# Side-chain changes in a minibinder against a metal-sensing transcriptional repressor

The target was a metal-sensing transcriptional repressor from Chloroflexota.

Target sequence: MRPLPSRRLMKPDQQSEITRRLRCAAGHLNAVSGMAEAGQPCEQVLQQLGAVRGALRAAADRLVAWEVQTSEAIILDGKSSRNRIAQLKRLQSLYTILTQRSNQPNEVIHD

Starting binder sequence: SEEELLAQLRRIYHILKRRYAAEIVYHDAVMAYDAAKDNGAGDDVVEARRQAAREAYREFMRIEREFRRSYNEFEANE

Predicted starting complex, target first:
Amino acid sequence: MRPLPSRRLMKPDQQSEITRRLRCAAGHLNAVSGMAEAGQPCEQVLQQLGAVRGALRAAADRLVAWEVQTSEAIILDGKSSRNRIAQLKRLQSLYTILTQRSNQPNEVIHD
Amino acid sequence: SEEELLAQLRRIYHILKRRYAAEIVYHDAVMAYDAAKDNGAGDDVVEARRQAAREAYREFMRIEREFRRSYNEFEANE
Repeated sequence: MRPLPSRRLMKPDQQSEITRRLRCAAGHLNAVSGMAEAGQPCEQVLQQLGAVRGALRAAADRLVAWEVQTSEAIILDGKSSRNRIAQLKRLQSLYTILTQRSNQPNEVIHD
Repeated sequence: SEEELLAQLRRIYHILKRRYAAEIVYHDAVMAYDAAKDNGAGDDVVEARRQAAREAYREFMRIEREFRRSYNEFEANE
């Protein structure tokens, strides 16, 4: 069977991974700023800036996914249908934040 | 009935969980594709990354539509 949770109450690797992604995106953004300062072609700067936006979105997705994961006990094993419904609605509102304030559909690369 | 409601909530939750997981896969694939282009990877590598991103997008959209249908049905009946 899978190992039991660590001695900490939270999952440091989850927090560490999200922080790592944010720090990587920040470093990438600094590099894009340097490209613009050096007069690199606008198309190349915009392409890199697009990659930074994607990385930030991926970090946000992981934040919400971990919130979904930690809600499992409330929704699947909770005693109150009212609390189950409320938690599901909360998770839906987080999705709405991601999709209403994001251009993620515009980054589709399929026909 | 309460049993039917609970079954519905469990199904929606599992779809929601799959939706967020699929979104992560999709955005990771897009980042890998962009990185391959930016690093001047060979054409075969860039195309492989593009196809992976396309496949991940299709799977994500399929699950997204499944979630929207299920959640809207739940909301209409509550």

All structures and binding effects described here were predicted by computation, and none was measured.

1. The first mutant made the change R19L in the starting binder, the initial reference. R19, in helix 1, lay against target Y95. The calculation strongly favored this mutant, which became the reference. L19 kept the contact, and binder F60 joined it at target Y95, amid other shifts. Leucine probably gave the ring a better nonpolar neighbor, without a charge to bury.

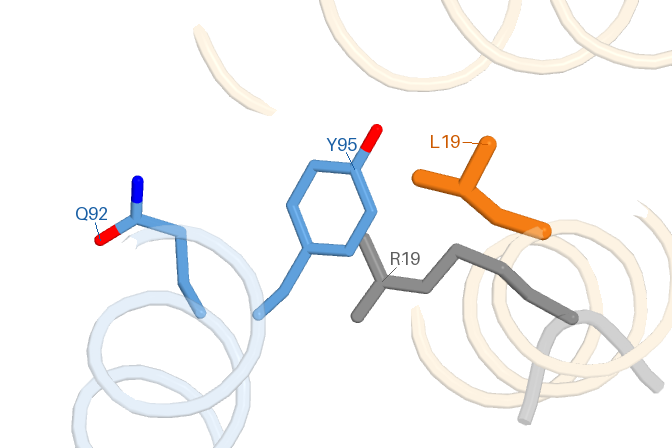
Binder change R19L, with the old side chain gray, the new one orange, and target Q92 and Y95 blue. Throughout, dashed lines are the polar contacts of just the one model drawn; the discussion ignores those that don't recur across predictions.

2. R54D reversed the charge of a helix 2 residue that only grazed target I109. The predicted effect was neutral, and the reference stood. Aspartate made equally faint contact, suggesting that charge mattered little here.

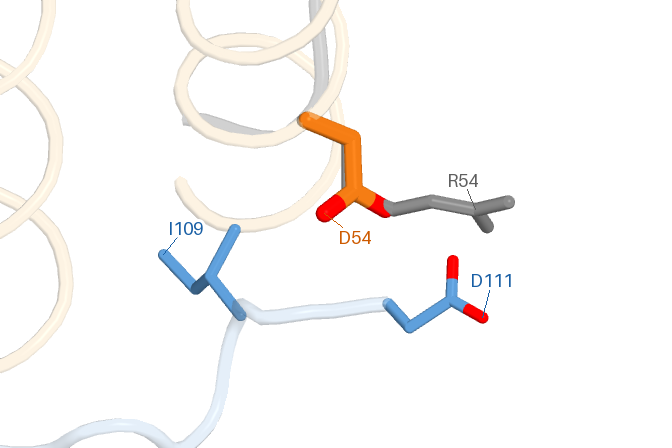
Binder change R54D with target I109 and D111.

3. In helix 1, binder D38 rested on target Q47. The calculation was indifferent to D38Q, which was not kept. Glutamine met the same partner, so an acid and an amide apparently served equally well.

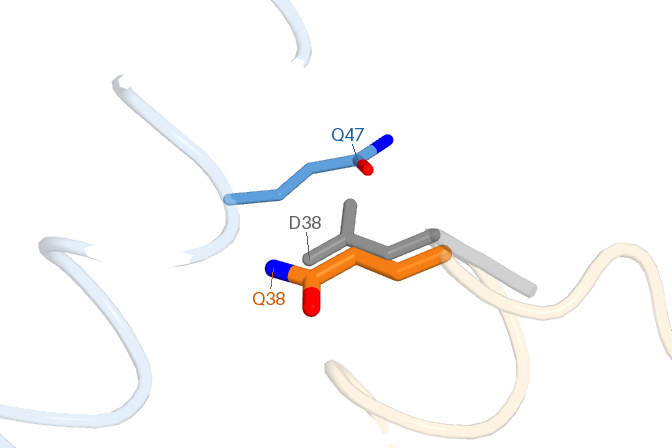
Binder change D38Q with target Q47.

4. L6V shortened a helix 1 side chain that touched target R84. The prediction hardly moved, and leucine stayed. Valine still reached target R84, so the extra length seemed unnecessary.

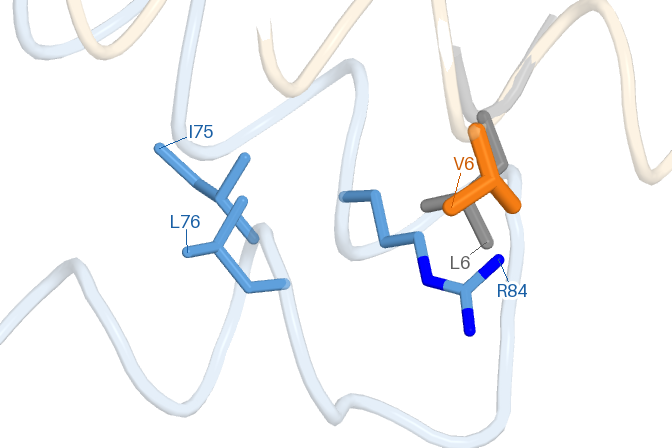
Binder change L6V with target I75, L76 and R84.

5. I12G removed a helix 1 side chain that sat against target L88. The predicted effect was negative, and the change was dropped. Glycine scarcely reached target L88, and binder Y71 also lost contact with it. Poorer cover for this leucine and glycine's low helix propensity were both plausible causes.

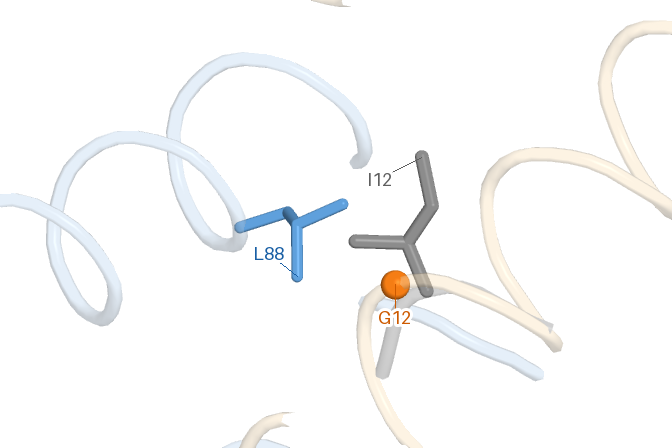
Binder change I12G with target L88.

6. E23R replaced a helix 1 glutamate that formed a salt bridge with target R57, touched target T99 and lay near the like charge of target D61. The mutant was neither favored nor disfavored, and was set aside. R23 paired with target D61 and met target L98, hydrogen-bonding to its backbone. Between oppositely charged target residues, reversing the charge may simply have traded one compromise for another.

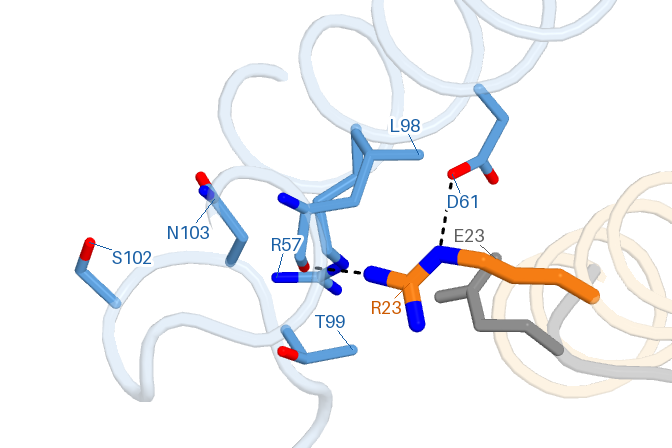
Binder change E23R with target R57, D61, L98 and T99.

7. L9Y put an aromatic ring in helix 1, where leucine nestled against target R84 and I85. The calculation strongly disfavored it, so leucine remained. The tyrosine could not be placed reliably, leaving no contacts to interpret. It may have been too bulky for the site.

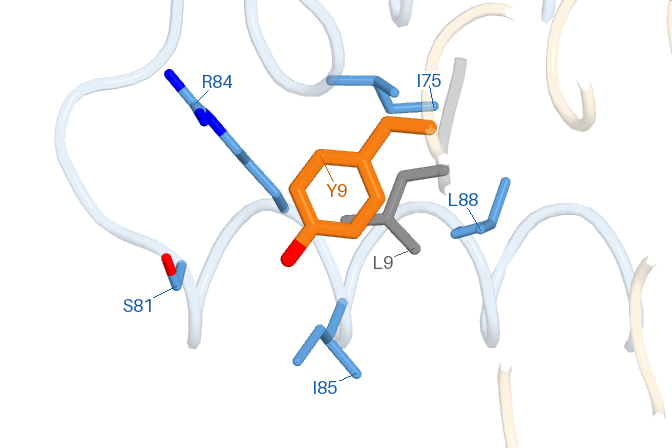
Binder change L9Y with target I75, R84, I85 and L88.

8. A53I and F60L were made together in helix 2, where A53 brushed target I109 and F60 leaned on target Y95. Their joint predicted effect was negligible, and neither was kept. I53 had no persistent partner, and L60 only skimmed target Y95. Neither original contact appeared essential, although opposing effects could have cancelled.

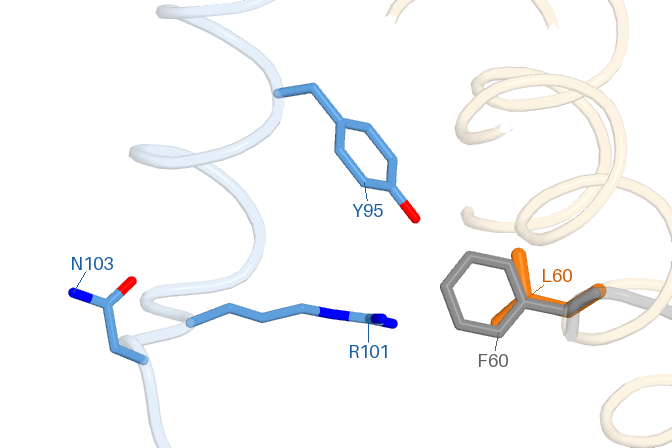
Binder change F60L with target Y95, R101 and N103.

9. Binder Y71, in helix 2, lay across target L88 and Q92. For Y71N the predicted effect was large and negative, and the reference was retained. Asparagine hydrogen-bonded to target Q92 but no longer reached L88. A small polar group was probably a poor substitute for the ring's broad surface.

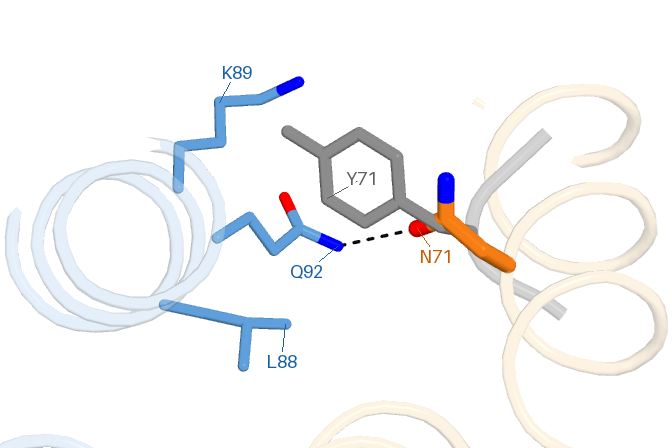
Binder change Y71N with target L88, K89 and Q92.

10. Y13M replaced a helix 1 tyrosine that touched target V68, E72, I75, L76 and L91 and hydrogen-bonded to the V68 backbone. The calculation disfavored the mutant, which was discarded. Methionine kept target E72, I75 and L91 but lost the rest, including the hydrogen bond. A new salt bridge from binder K17 to target E72 apparently could not compensate.

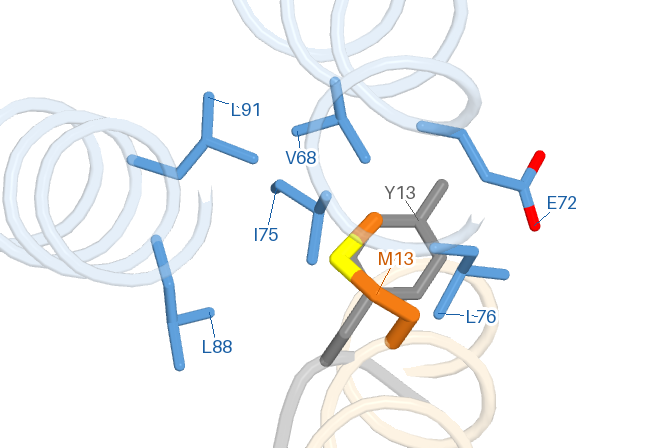
Binder change Y13M with target V68, E72, I75, L76 and L91.

11. M31Q introduced an amide where helix 1 met target G54. The calculation showed no real preference, so methionine stayed. Glutamine made only marginal contact with that glycine, suggesting that close packing there contributed little.

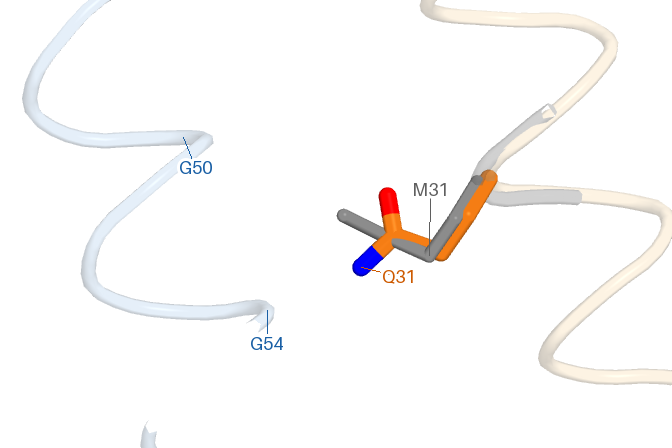
Binder change M31Q with target G50 and G54.

12. E78W altered the binder's last residue, which lay beyond helix 2 and formed a salt bridge with target K89. With a neutral predicted effect, it was not adopted. Tryptophan lost the bridge and lightly touched target I85 and K89. An ion pair at a chain end, probably exposed and mobile, may have been worth little.

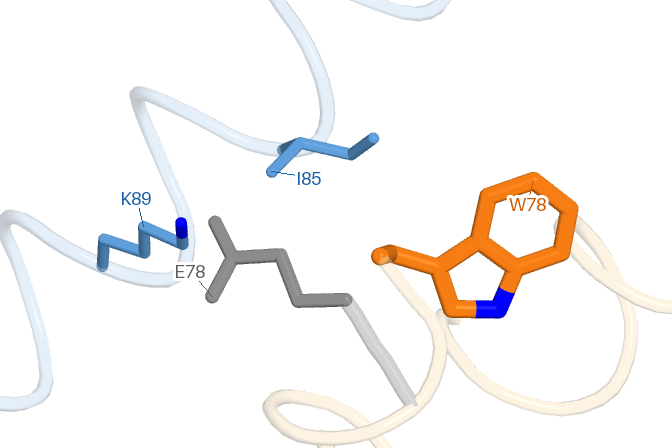
Binder change E78W with target I85 and K89.

13. Y20W enlarged a helix 1 ring that contacted target V64, V68, Y95 and L98 and hydrogen-bonded to the backbone of L91 and Y95. The mutant came out level with the reference in the calculation and was not kept. W20 touched target D61, V64, Y95 and L98 without those hydrogen bonds, implying that they offered little net benefit.

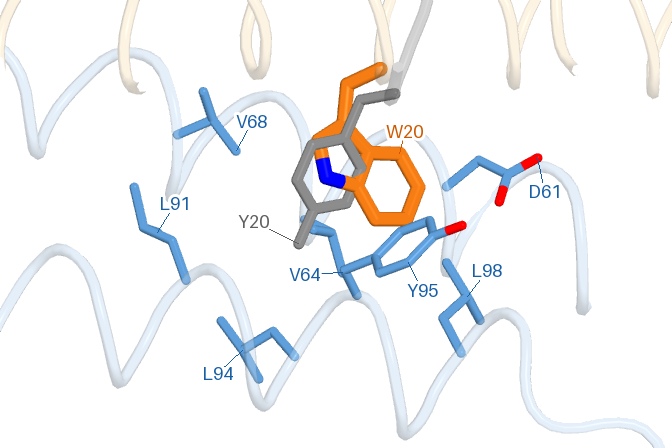
Binder change Y20W with target D61, V64, V68, Y95 and L98.

14. Y33F removed the hydroxyl from a helix 1 tyrosine resting on target V108. The prediction was essentially unchanged, and tyrosine remained. Phenylalanine held only a glancing contact with that valine, which suggested a peripheral role for the position.

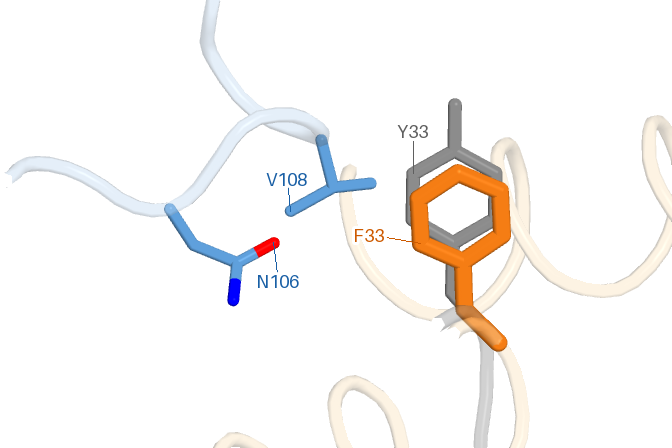
Binder change Y33F with target N106 and V108.

15. Y20I put a branched aliphatic side chain in place of the tyrosine that touched target V64, V68, Y95 and L98 and bonded to the target backbone. The predicted effect was positive, and this mutant, which also carried R19L, became the reference. I20 touched only target A65 and Y95, and binder F60 lost contact with Y95. The contacts alone did not explain the gain, but a compact side chain may have fitted more easily than either aromatic residue.

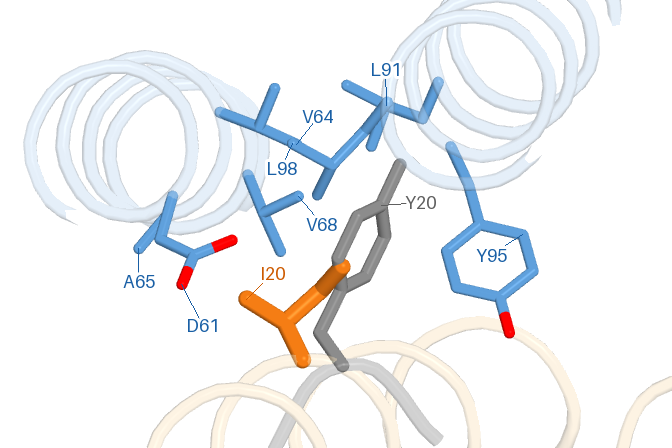
Binder change Y20I with target V64, A65, V68, Y95 and L98.

16. Y71R substituted a long, charged side chain for the helix 2 ring lying on target L88 and Q92. It was disfavored by the calculation and not carried forward. Arginine retained target Q92 but lost L88, and the hydrogen bond from binder E64 to target Y95 disappeared. As with asparagine, uncovering target L88 was a likely cost.

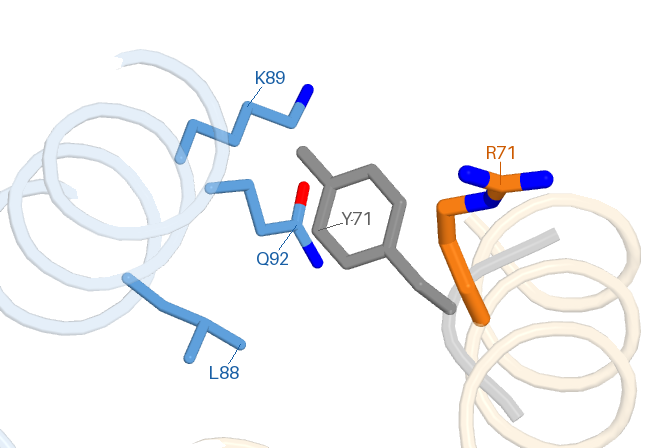
Binder change Y71R with target L88, K89 and Q92.

17. I12T and E23L were combined in helix 1. Binder I12 touched target L88, while binder E23 paired with target R57 close to the like charge of D61. The calculation favored the double mutant, making it the reference. T12 preserved the contact with target L88, L23 settled against target L98, and binder K17 gained a salt bridge to target E72. Leucine may have avoided the conflict facing either charge at position 23, while threonine kept packing that glycine could not. Neither change was tested alone, so the credit could not be divided.

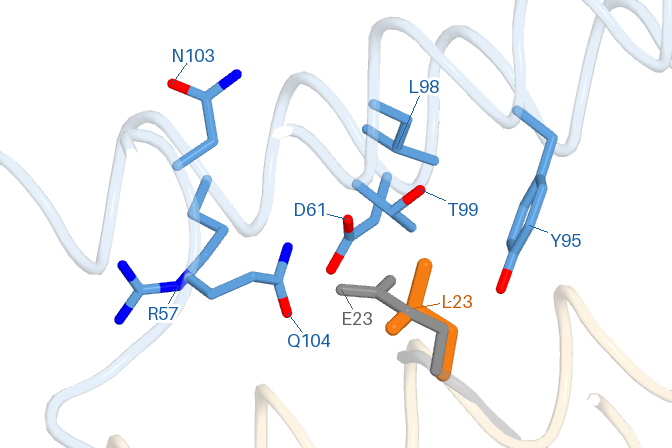
Binder change E23L with target R57, D61, L98 and T99.

The best design overall carried I12T, R19L, Y20I and E23L. The calculation strongly favored it over the start, and its interface was predicted with confidence.

Final binder sequence: SEEELLAQLRRTYHILKRLIAALIVYHDAVMAYDAAKDNGAGDDVVEARRQAAREAYREFMRIEREFRRSYNEFEANE

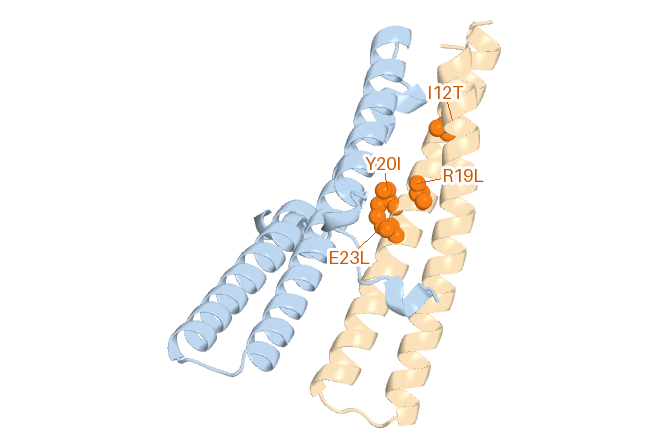
The final complex, with the target pale blue, the binder pale orange, and side chains that differ from the start as orange spheres.

Against this target, the predictions favored a binder that covered the nonpolar helical surface around target V68, I75, I85, L88 and L91. Binder L9, Y13 and Y71 appeared to carry this part of the interface: a medium aliphatic residue at 9, a ring with a hydroxyl reaching the target backbone at 13, and a broad ring over target L88 at 71. Binder position 12 seemed to need a side chain that reached the same leucine.

Around target Y95 and L98, the predictions favored uncharged aliphatic binder residues: leucine at 19, isoleucine at 20 and, at least alongside T12, leucine at 23. The changes tried at binder positions 6, 31, 33, 38, 53, 54, 60 and 78 made little predicted difference. The choices to avoid, by the calculation, were tyrosine at 9, glycine at 12, methionine at 13, arginine at 19, and asparagine or arginine at 71.